Binder variants against an HTH arsR-type domain-containing protein

Target, an HTH arsR-type domain-containing protein: MNDDAVFRALADASRRLLLDRLHQHNGQTLVQLCDGLDMTRQAVAKHLAQLEQANLISTQRQGREKRHFLNPVPINEIAERWIGKFERPRLTALSDLKQELERPEGDATR

Starting binder: SRRYRRAEERFFRRVLRRMARRSPLPTPAEARELKRGLRRDVARAFPGASDAELEALLQAIIQEFRNFIDWLARMLQ

This is the structural model for those sequences.
């Protein structure tokens, strides 16, 4: 139901990087999230807006600052729907799938 | 490009929806069919692209899918 919006938001490496940073240190401001990234503040702000629209983060004002918090619910829902069906030991099977998708077409036997 | 992004998003959805409908992962034959569908979508997004360029774009999208799955696994640890 919201899967398309969540997948759309998560399909970008920069947005996943921002979620990683919030996973490690929740409650960061835009300035803090920009620190050490090779991205403009405008680009980071756009990514954060897209994450909030997909319900992957929430925000809270503390004084004049806006702090961002990872919301794990949509990630857990995707995991239950997709990875739960694969079961945890099926990560090896996922590796097999990735290898087959990476195989060049028309040259399987050389 | 927006068509490239839409092709990538469609591929992610198709793979995950196929995997969600049945317990087992796609067979090698089903994986090849998914890859052919992706190739068609990317070719439509870049109609002047050579075969080498299309293959590079396909591999980039497949790598992004791999990165996404690996990322999900890490987030769930």
């Amino acid at each position: 139901m919201n899967d398309d919006a969540v997948f759309r938001a998560l399909a970008d490496a920069s947005r996943r990087l921002l979620l990683d940073r919030l996973h490690q240190h929740n409650g960061q401001t835009l300035v803090q999230l920009c620190d050490g990234l090779d991205m403009t503040r405008q680009a980071v702000a756009k990514h954060l807006a897209q994450l909030e629209q997909a319900n992957l983060i929430s925000t809270q004002r503390q004084g004049r600052e806006k702090r961002h918090f990872l919301n794990p619910v949509p990630i857990n829902e995707i995991a239950e729907r997709w990875i739960g069906k694969f079961e945890r030991p099926r990560l090896t099977a996922l590796s097999d799938l990735k290898q087959e998708l990476e195989r060049p077409e028309g040259d399987a036997t050389r | 490009s927006r068509r490239y992004r839409r092709a990538e998003e469609r591929f992610f959805r198709r793979v995950l929806r196929r995997m969600a409908r049945r317990s087992p992962l796609p067979t090698p034959a089903e994986a090849r069919e998914l890859k052919r569908g992706l190739r068609r979508d990317v070719a439509r997004a870049f109609p002047g692209a050579s075969d080498a360029e299309l293959e590079a774009l396909l591999q980039a999208i497949i790598q992004e899918f791999r990165n996404f799955i690996d990322w999900l696994a890490r987030m769930l640890q």

Every statement about binding rests on a prediction, with structures and outcomes alike computed rather than measured.

Round 1. Glutamate in place of Phe68, in the binder's third helix, ranks lower than the starting design, which serves as the reference. Phe68 rests against the target's Phe7 and Leu10, whereas the variant cannot be placed reliably. A carboxylate probably suits this hydrophobic patch poorly.

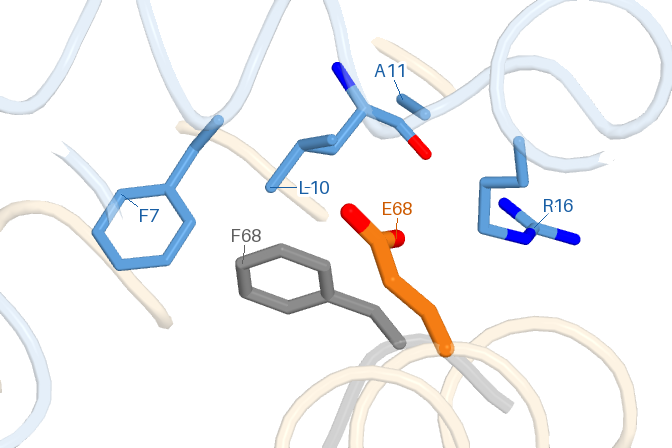
Glutamate (new, orange) in place of Phe68 (old, gray), with target Phe7, Leu10, Ala11 and Arg16 in blue. Only one of the repeated predictions is pictured each time, with dashes for its possible hydrogen bonds; only those that persist from model to model count as bonds in the text.

Round 2. Valine in place of Leu16, in the first helix, leaves computed binding about level. Both side chains touch target Phe7 and Trp82, so a smaller hydrophobic residue appears adequate. The reference keeps leucine.

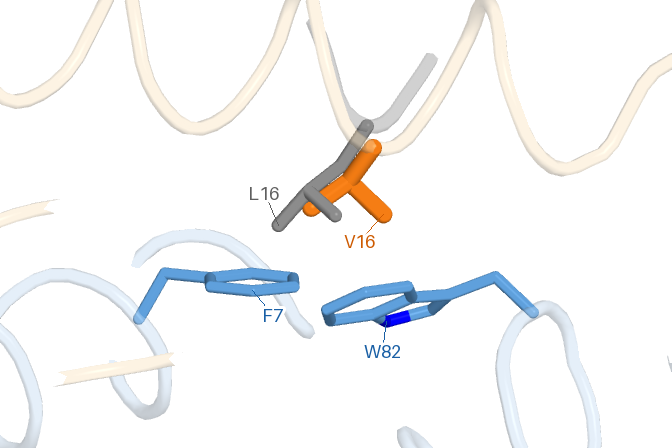
Valine in place of Leu16, with target Phe7 and Trp82.

Round 3. With leucine in place of Glu55 and lysine in place of Arg74, both in the third helix, predicted affinity is essentially unchanged. Position 55 has no lasting target contact either way. Lys74 forms a salt bridge with target Asp20, which Arg74 only grazes, but the pair of replacements brings no net gain and is not kept.

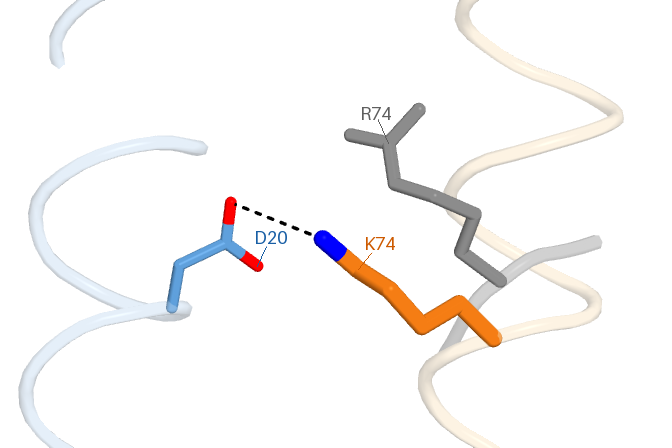
Lysine in place of Arg74, with target Asp20.

Round 4. Glutamate in place of Asn67, in the third helix, ranks alongside the reference, which stands. Asparagine only brushes target Arg16, and glutamate, despite its complementary charge, finds no stable partner.

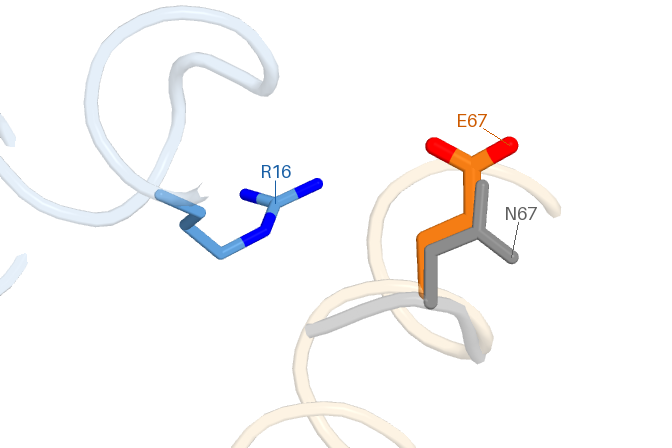
Glutamate in place of Asn67, with target Arg16.

Round 5. Alanine in place of Gln63, in the third helix, makes little difference to computed binding and is not adopted. Either residue has only marginal contact with target Glu102, suggesting that the glutamine side chain contributes little.

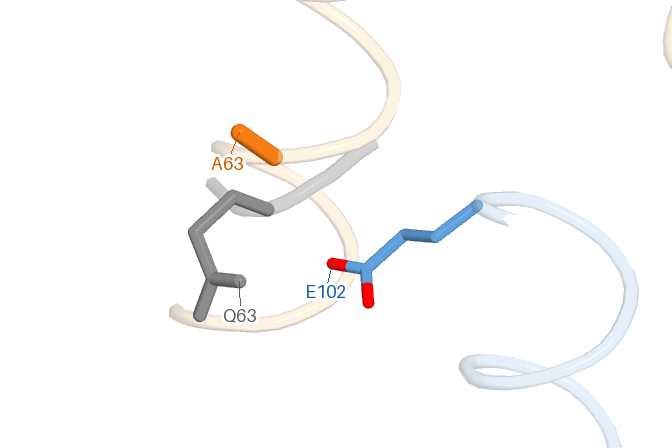
Alanine in place of Gln63, with target Glu102.

Round 6. With isoleucine in place of Glu64, in the third helix, predicted affinity is lower. Glu64 has no consistent target contact and the variant's placement is uncertain, so the contacts do not explain the loss.

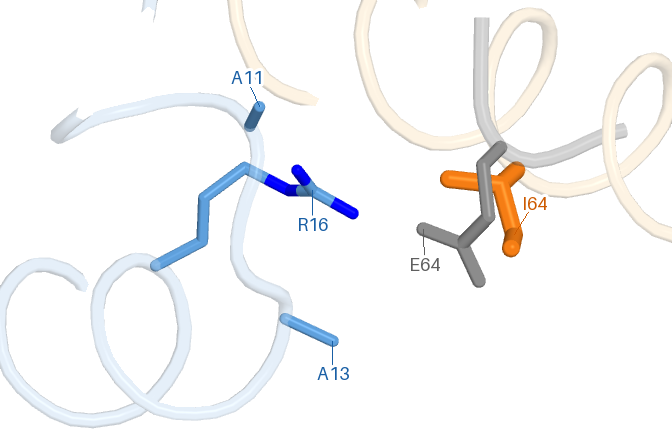
Isoleucine in place of Glu64, with target Ala11, Ala13 and Arg16.

Round 7. Aspartate in place of Phe68, together with tyrosine in place of Trp71, ranks lower. In the reference, Phe68 covers target Phe7 and Leu10, while Trp71, a turn along the helix, lies against target Leu10, Arg16, Leu19 and Ile75 and hydrogen bonds to Asp20. The variant has no dependable pose. An acid at position 68 may suffice for the loss, as in round 1, so tyrosine's own effect is unknown.

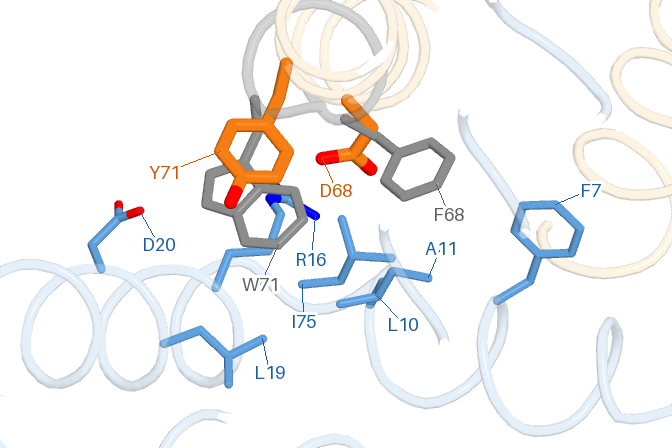
Aspartate in place of Phe68 and tyrosine in place of Trp71, laid onto the reference pose, with target residues including Phe7, Leu10, Arg16 and Asp20.

Round 8. With leucine in place of Ile69, in the third helix, computed binding goes up. Isoleucine contacts target Leu94, whereas leucine lies against Lys98. Binder Phe65 and Arg66 also gain packing with target Leu101 and Glu102, respectively. Leucine branches farther from the backbone and suits helices better, which may help this segment settle. The variant becomes the reference.

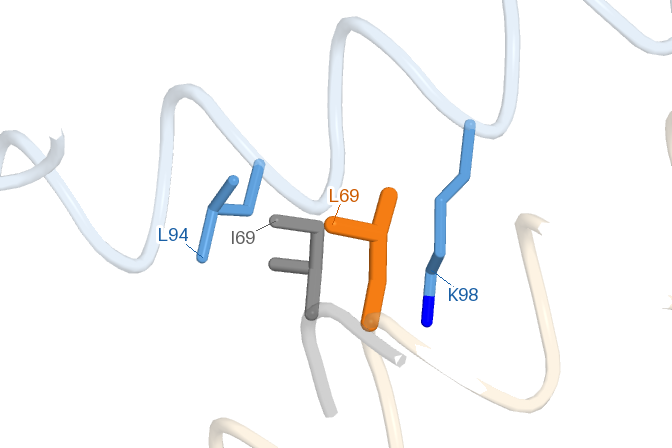
Leucine in place of Ile69, with target Leu94 and Lys98.

Round 9. Leucine in place of Trp71 ranks far lower. The tryptophan spans target Leu10, Arg16, Leu19 and Ile75, with hydrogen bonds to Asp20 and the Arg16 backbone; with leucine, no reliable binding arrangement emerges. Leucine lacks both the broad ring and its NH donor, so hydrophobicity alone seems insufficient here.

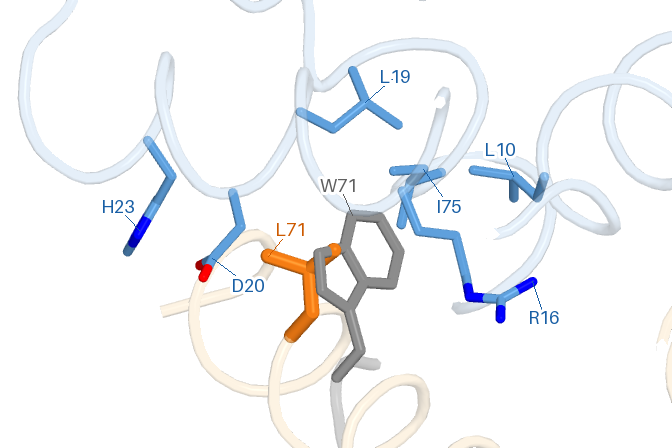
Leucine in place of Trp71, with target Leu10, Arg16, Leu19, Asp20, His23 and Ile75.

Round 10. With methionine in place of Arg13, in the first helix, and arginine in place of Pro24, in the following loop, predicted affinity is far higher. Arg13 forms a salt bridge with target Asp4, whereas Met13 packs across Asp4, Phe7 and Arg8. Binder Arg17 leaves target Trp82 and takes over the bridge. Position 24 stays peripheral, skimming target Ala93 before and Arg81 and Trp82 after. The contacts point toward the flexible, uncharged methionine, but neither replacement is tested alone. Both enter the reference.

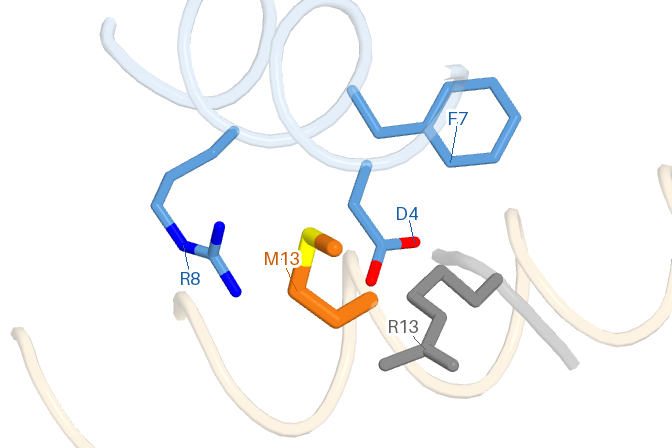
Methionine in place of Arg13, with target Asp4, Phe7 and Arg8.

Round 11. Tyrosine in place of Arg17, in the first helix, sends computed binding sharply down. The salt bridge to target Asp4 disappears, and the ring makes only glancing contact with Asp4 and Phe7. That charge pair apparently outweighs any repulsion between Arg17 and the target's nearby Arg8.

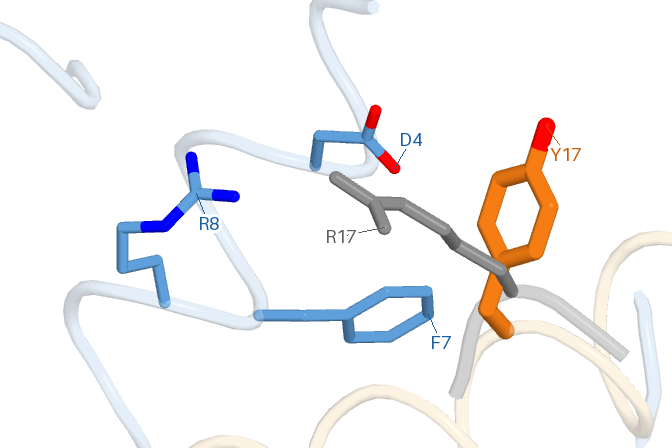
Tyrosine in place of Arg17, with target Asp4, Phe7 and Arg8.

Round 12. A variant with tyrosine in place of Glu9, in the first helix, and phenylalanine in place of Leu69 ranks far lower. Position 9 trades a salt bridge with target Arg8 for a hydrogen bond to Asp4 and packing against Asp4 and Phe7. Position 69 moves from target Leu97 and Lys98 to Ile83 and Leu94. The binder shifts, and its Met13 loses target Asp4 and Arg8. The missing charge, the bulkier ring or both could be responsible.

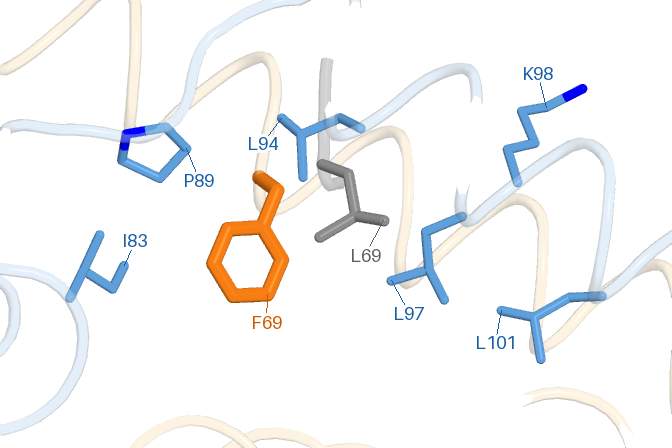
Phenylalanine in place of Leu69, with target residues including Ile83, Leu94, Leu97 and Lys98.

Round 13. With arginine in place of Met13 and asparagine in place of Arg74, predicted affinity is much lower. Arg13 regains its bridge to target Asp4 but gives up methionine's packing and sits near the like-charged Arg8. Asn74 loses the bridge that Arg74 makes to target Asp20 in this reference. Since binder Arg24 is still present, the result fits a role for Met13, although the change at position 74 prevents a clean attribution.

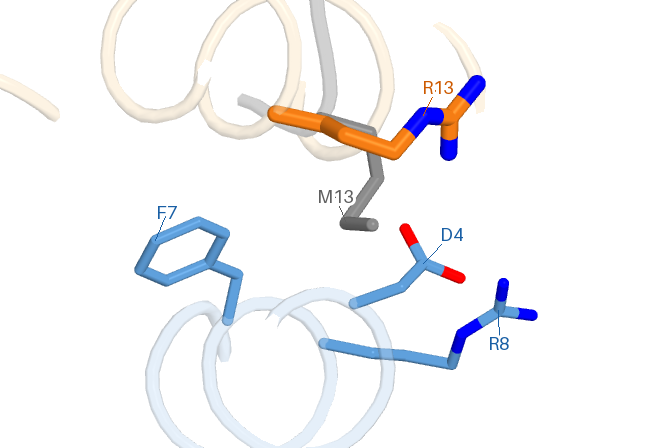
Arginine in place of Met13, with target Asp4, Phe7 and Arg8.

Round 14. Histidine in place of Asp70, in the third helix, ranks about the same and is not kept. Aspartate packs and forms a salt bridge with target Lys98, while histidine makes no persistent contact. The backbone hydrogen bond between binder Leu25 and target Trp82 also goes, so neither interaction appears essential.

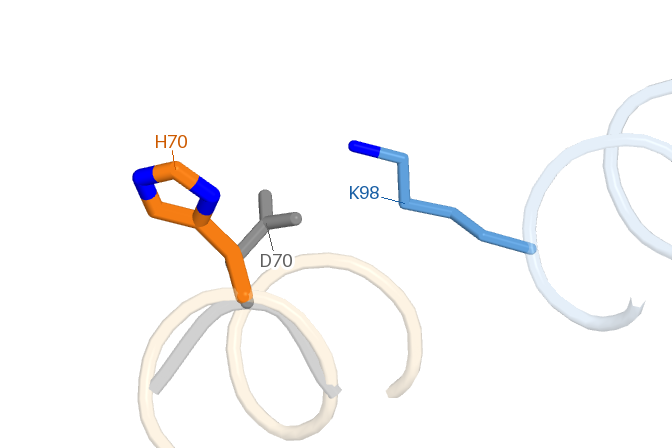
Histidine in place of Asp70, with target Lys98.

Round 15. With valine in place of Leu69, computed binding goes down. Valine still touches target Lys98 but exchanges Leu97 for Leu94, the residue that isoleucine contacts in the starting design. Valine and isoleucine both branch at the beta carbon and both trail leucine, suggesting that shape or helix preference matters here.

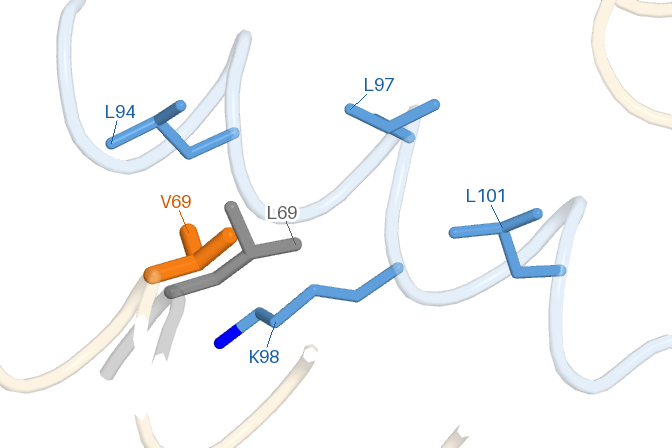
Valine in place of Leu69, with target Leu94, Leu97, Lys98 and Leu101.

Round 16. Valine in place of Ala31, in the second helix, ranks higher. It retains alanine's contact with target Glu100 and also reaches Leu101. The added hydrophobic packing plausibly accounts for the gain, which comes even as binder Arg32 loses its salt bridge to Glu100. Binder Arg66 also gains a hydrogen bond to the backbone of target Lys98. This variant is the new reference.

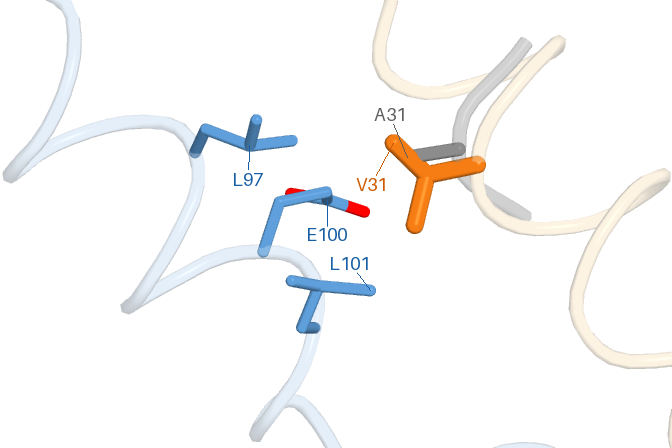
Valine in place of Ala31, with target Leu97, Glu100 and Leu101.

Round 17. Proline in place of Asp70 lowers predicted affinity. Proline still touches target Lys98 but forms no salt bridge, and binder Trp71 and Met75 lose contact with target Ile75 and Leu70, respectively. Because histidine gives up the same bridge without penalty, the likelier cause is distortion of the helix by proline, which has no backbone NH.

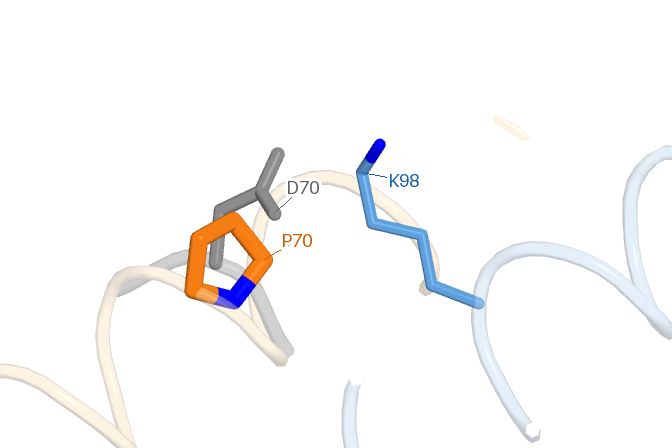
Proline in place of Asp70, with target Lys98.

The best design overall is the reference from round 16, which ranks far higher than the start and has a confidently predicted interface. It carries methionine in place of Arg13, arginine in place of Pro24, valine in place of Ala31 and leucine in place of Ile69.

Final binder: SRRYRRAEERFFMRVLRRMARRSRLPTPAEVRELKRGLRRDVARAFPGASDAELEALLQAIIQEFRNFLDWLARMLQ

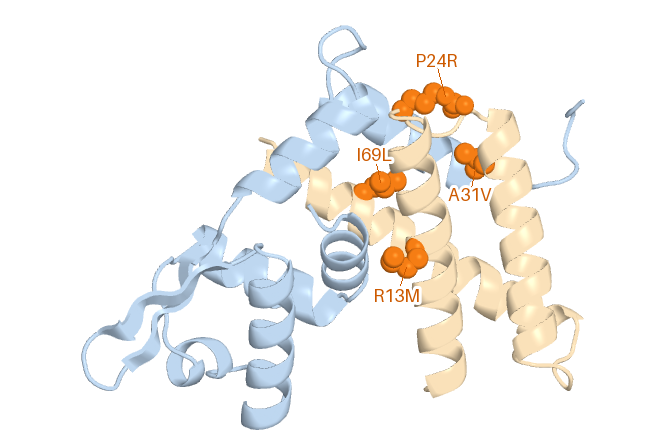
The final complex, with the target pale blue, the binder pale orange and side chains that differ from the start as orange spheres.

The predictions favor a binder whose third helix presents large hydrophobic side chains: tryptophan at 71 for the target surface around Leu10, Leu19 and Asp20, phenylalanine at 68 beside target Leu10, and leucine at 69 against target Leu97 and Lys98. On the second helix, they prefer valine to alanine at 31, where it reaches target Leu101. On the first, they favor arginine at 17 to pair with target Asp4, and accept leucine or valine at 16 against target Phe7 and Trp82. Methionine at 13, over target Phe7, is favored in combination with arginine at 24. Binder Glu9 and Arg74, which pair with target Arg8 and Asp20, seem worth retaining, though their charges are removed only in double replacements.

The predictions disfavor an acid at 68, leucine at 71, tyrosine at 17, beta-branched residues at 69, proline at 70 and, for unclear reasons, isoleucine at 64. They are largely indifferent to alanine at 63, glutamate at 67 and histidine at 70. Overall, they favor well-fitted hydrophobic packing on intact helices, supported by a salt bridge to the target's Asp4.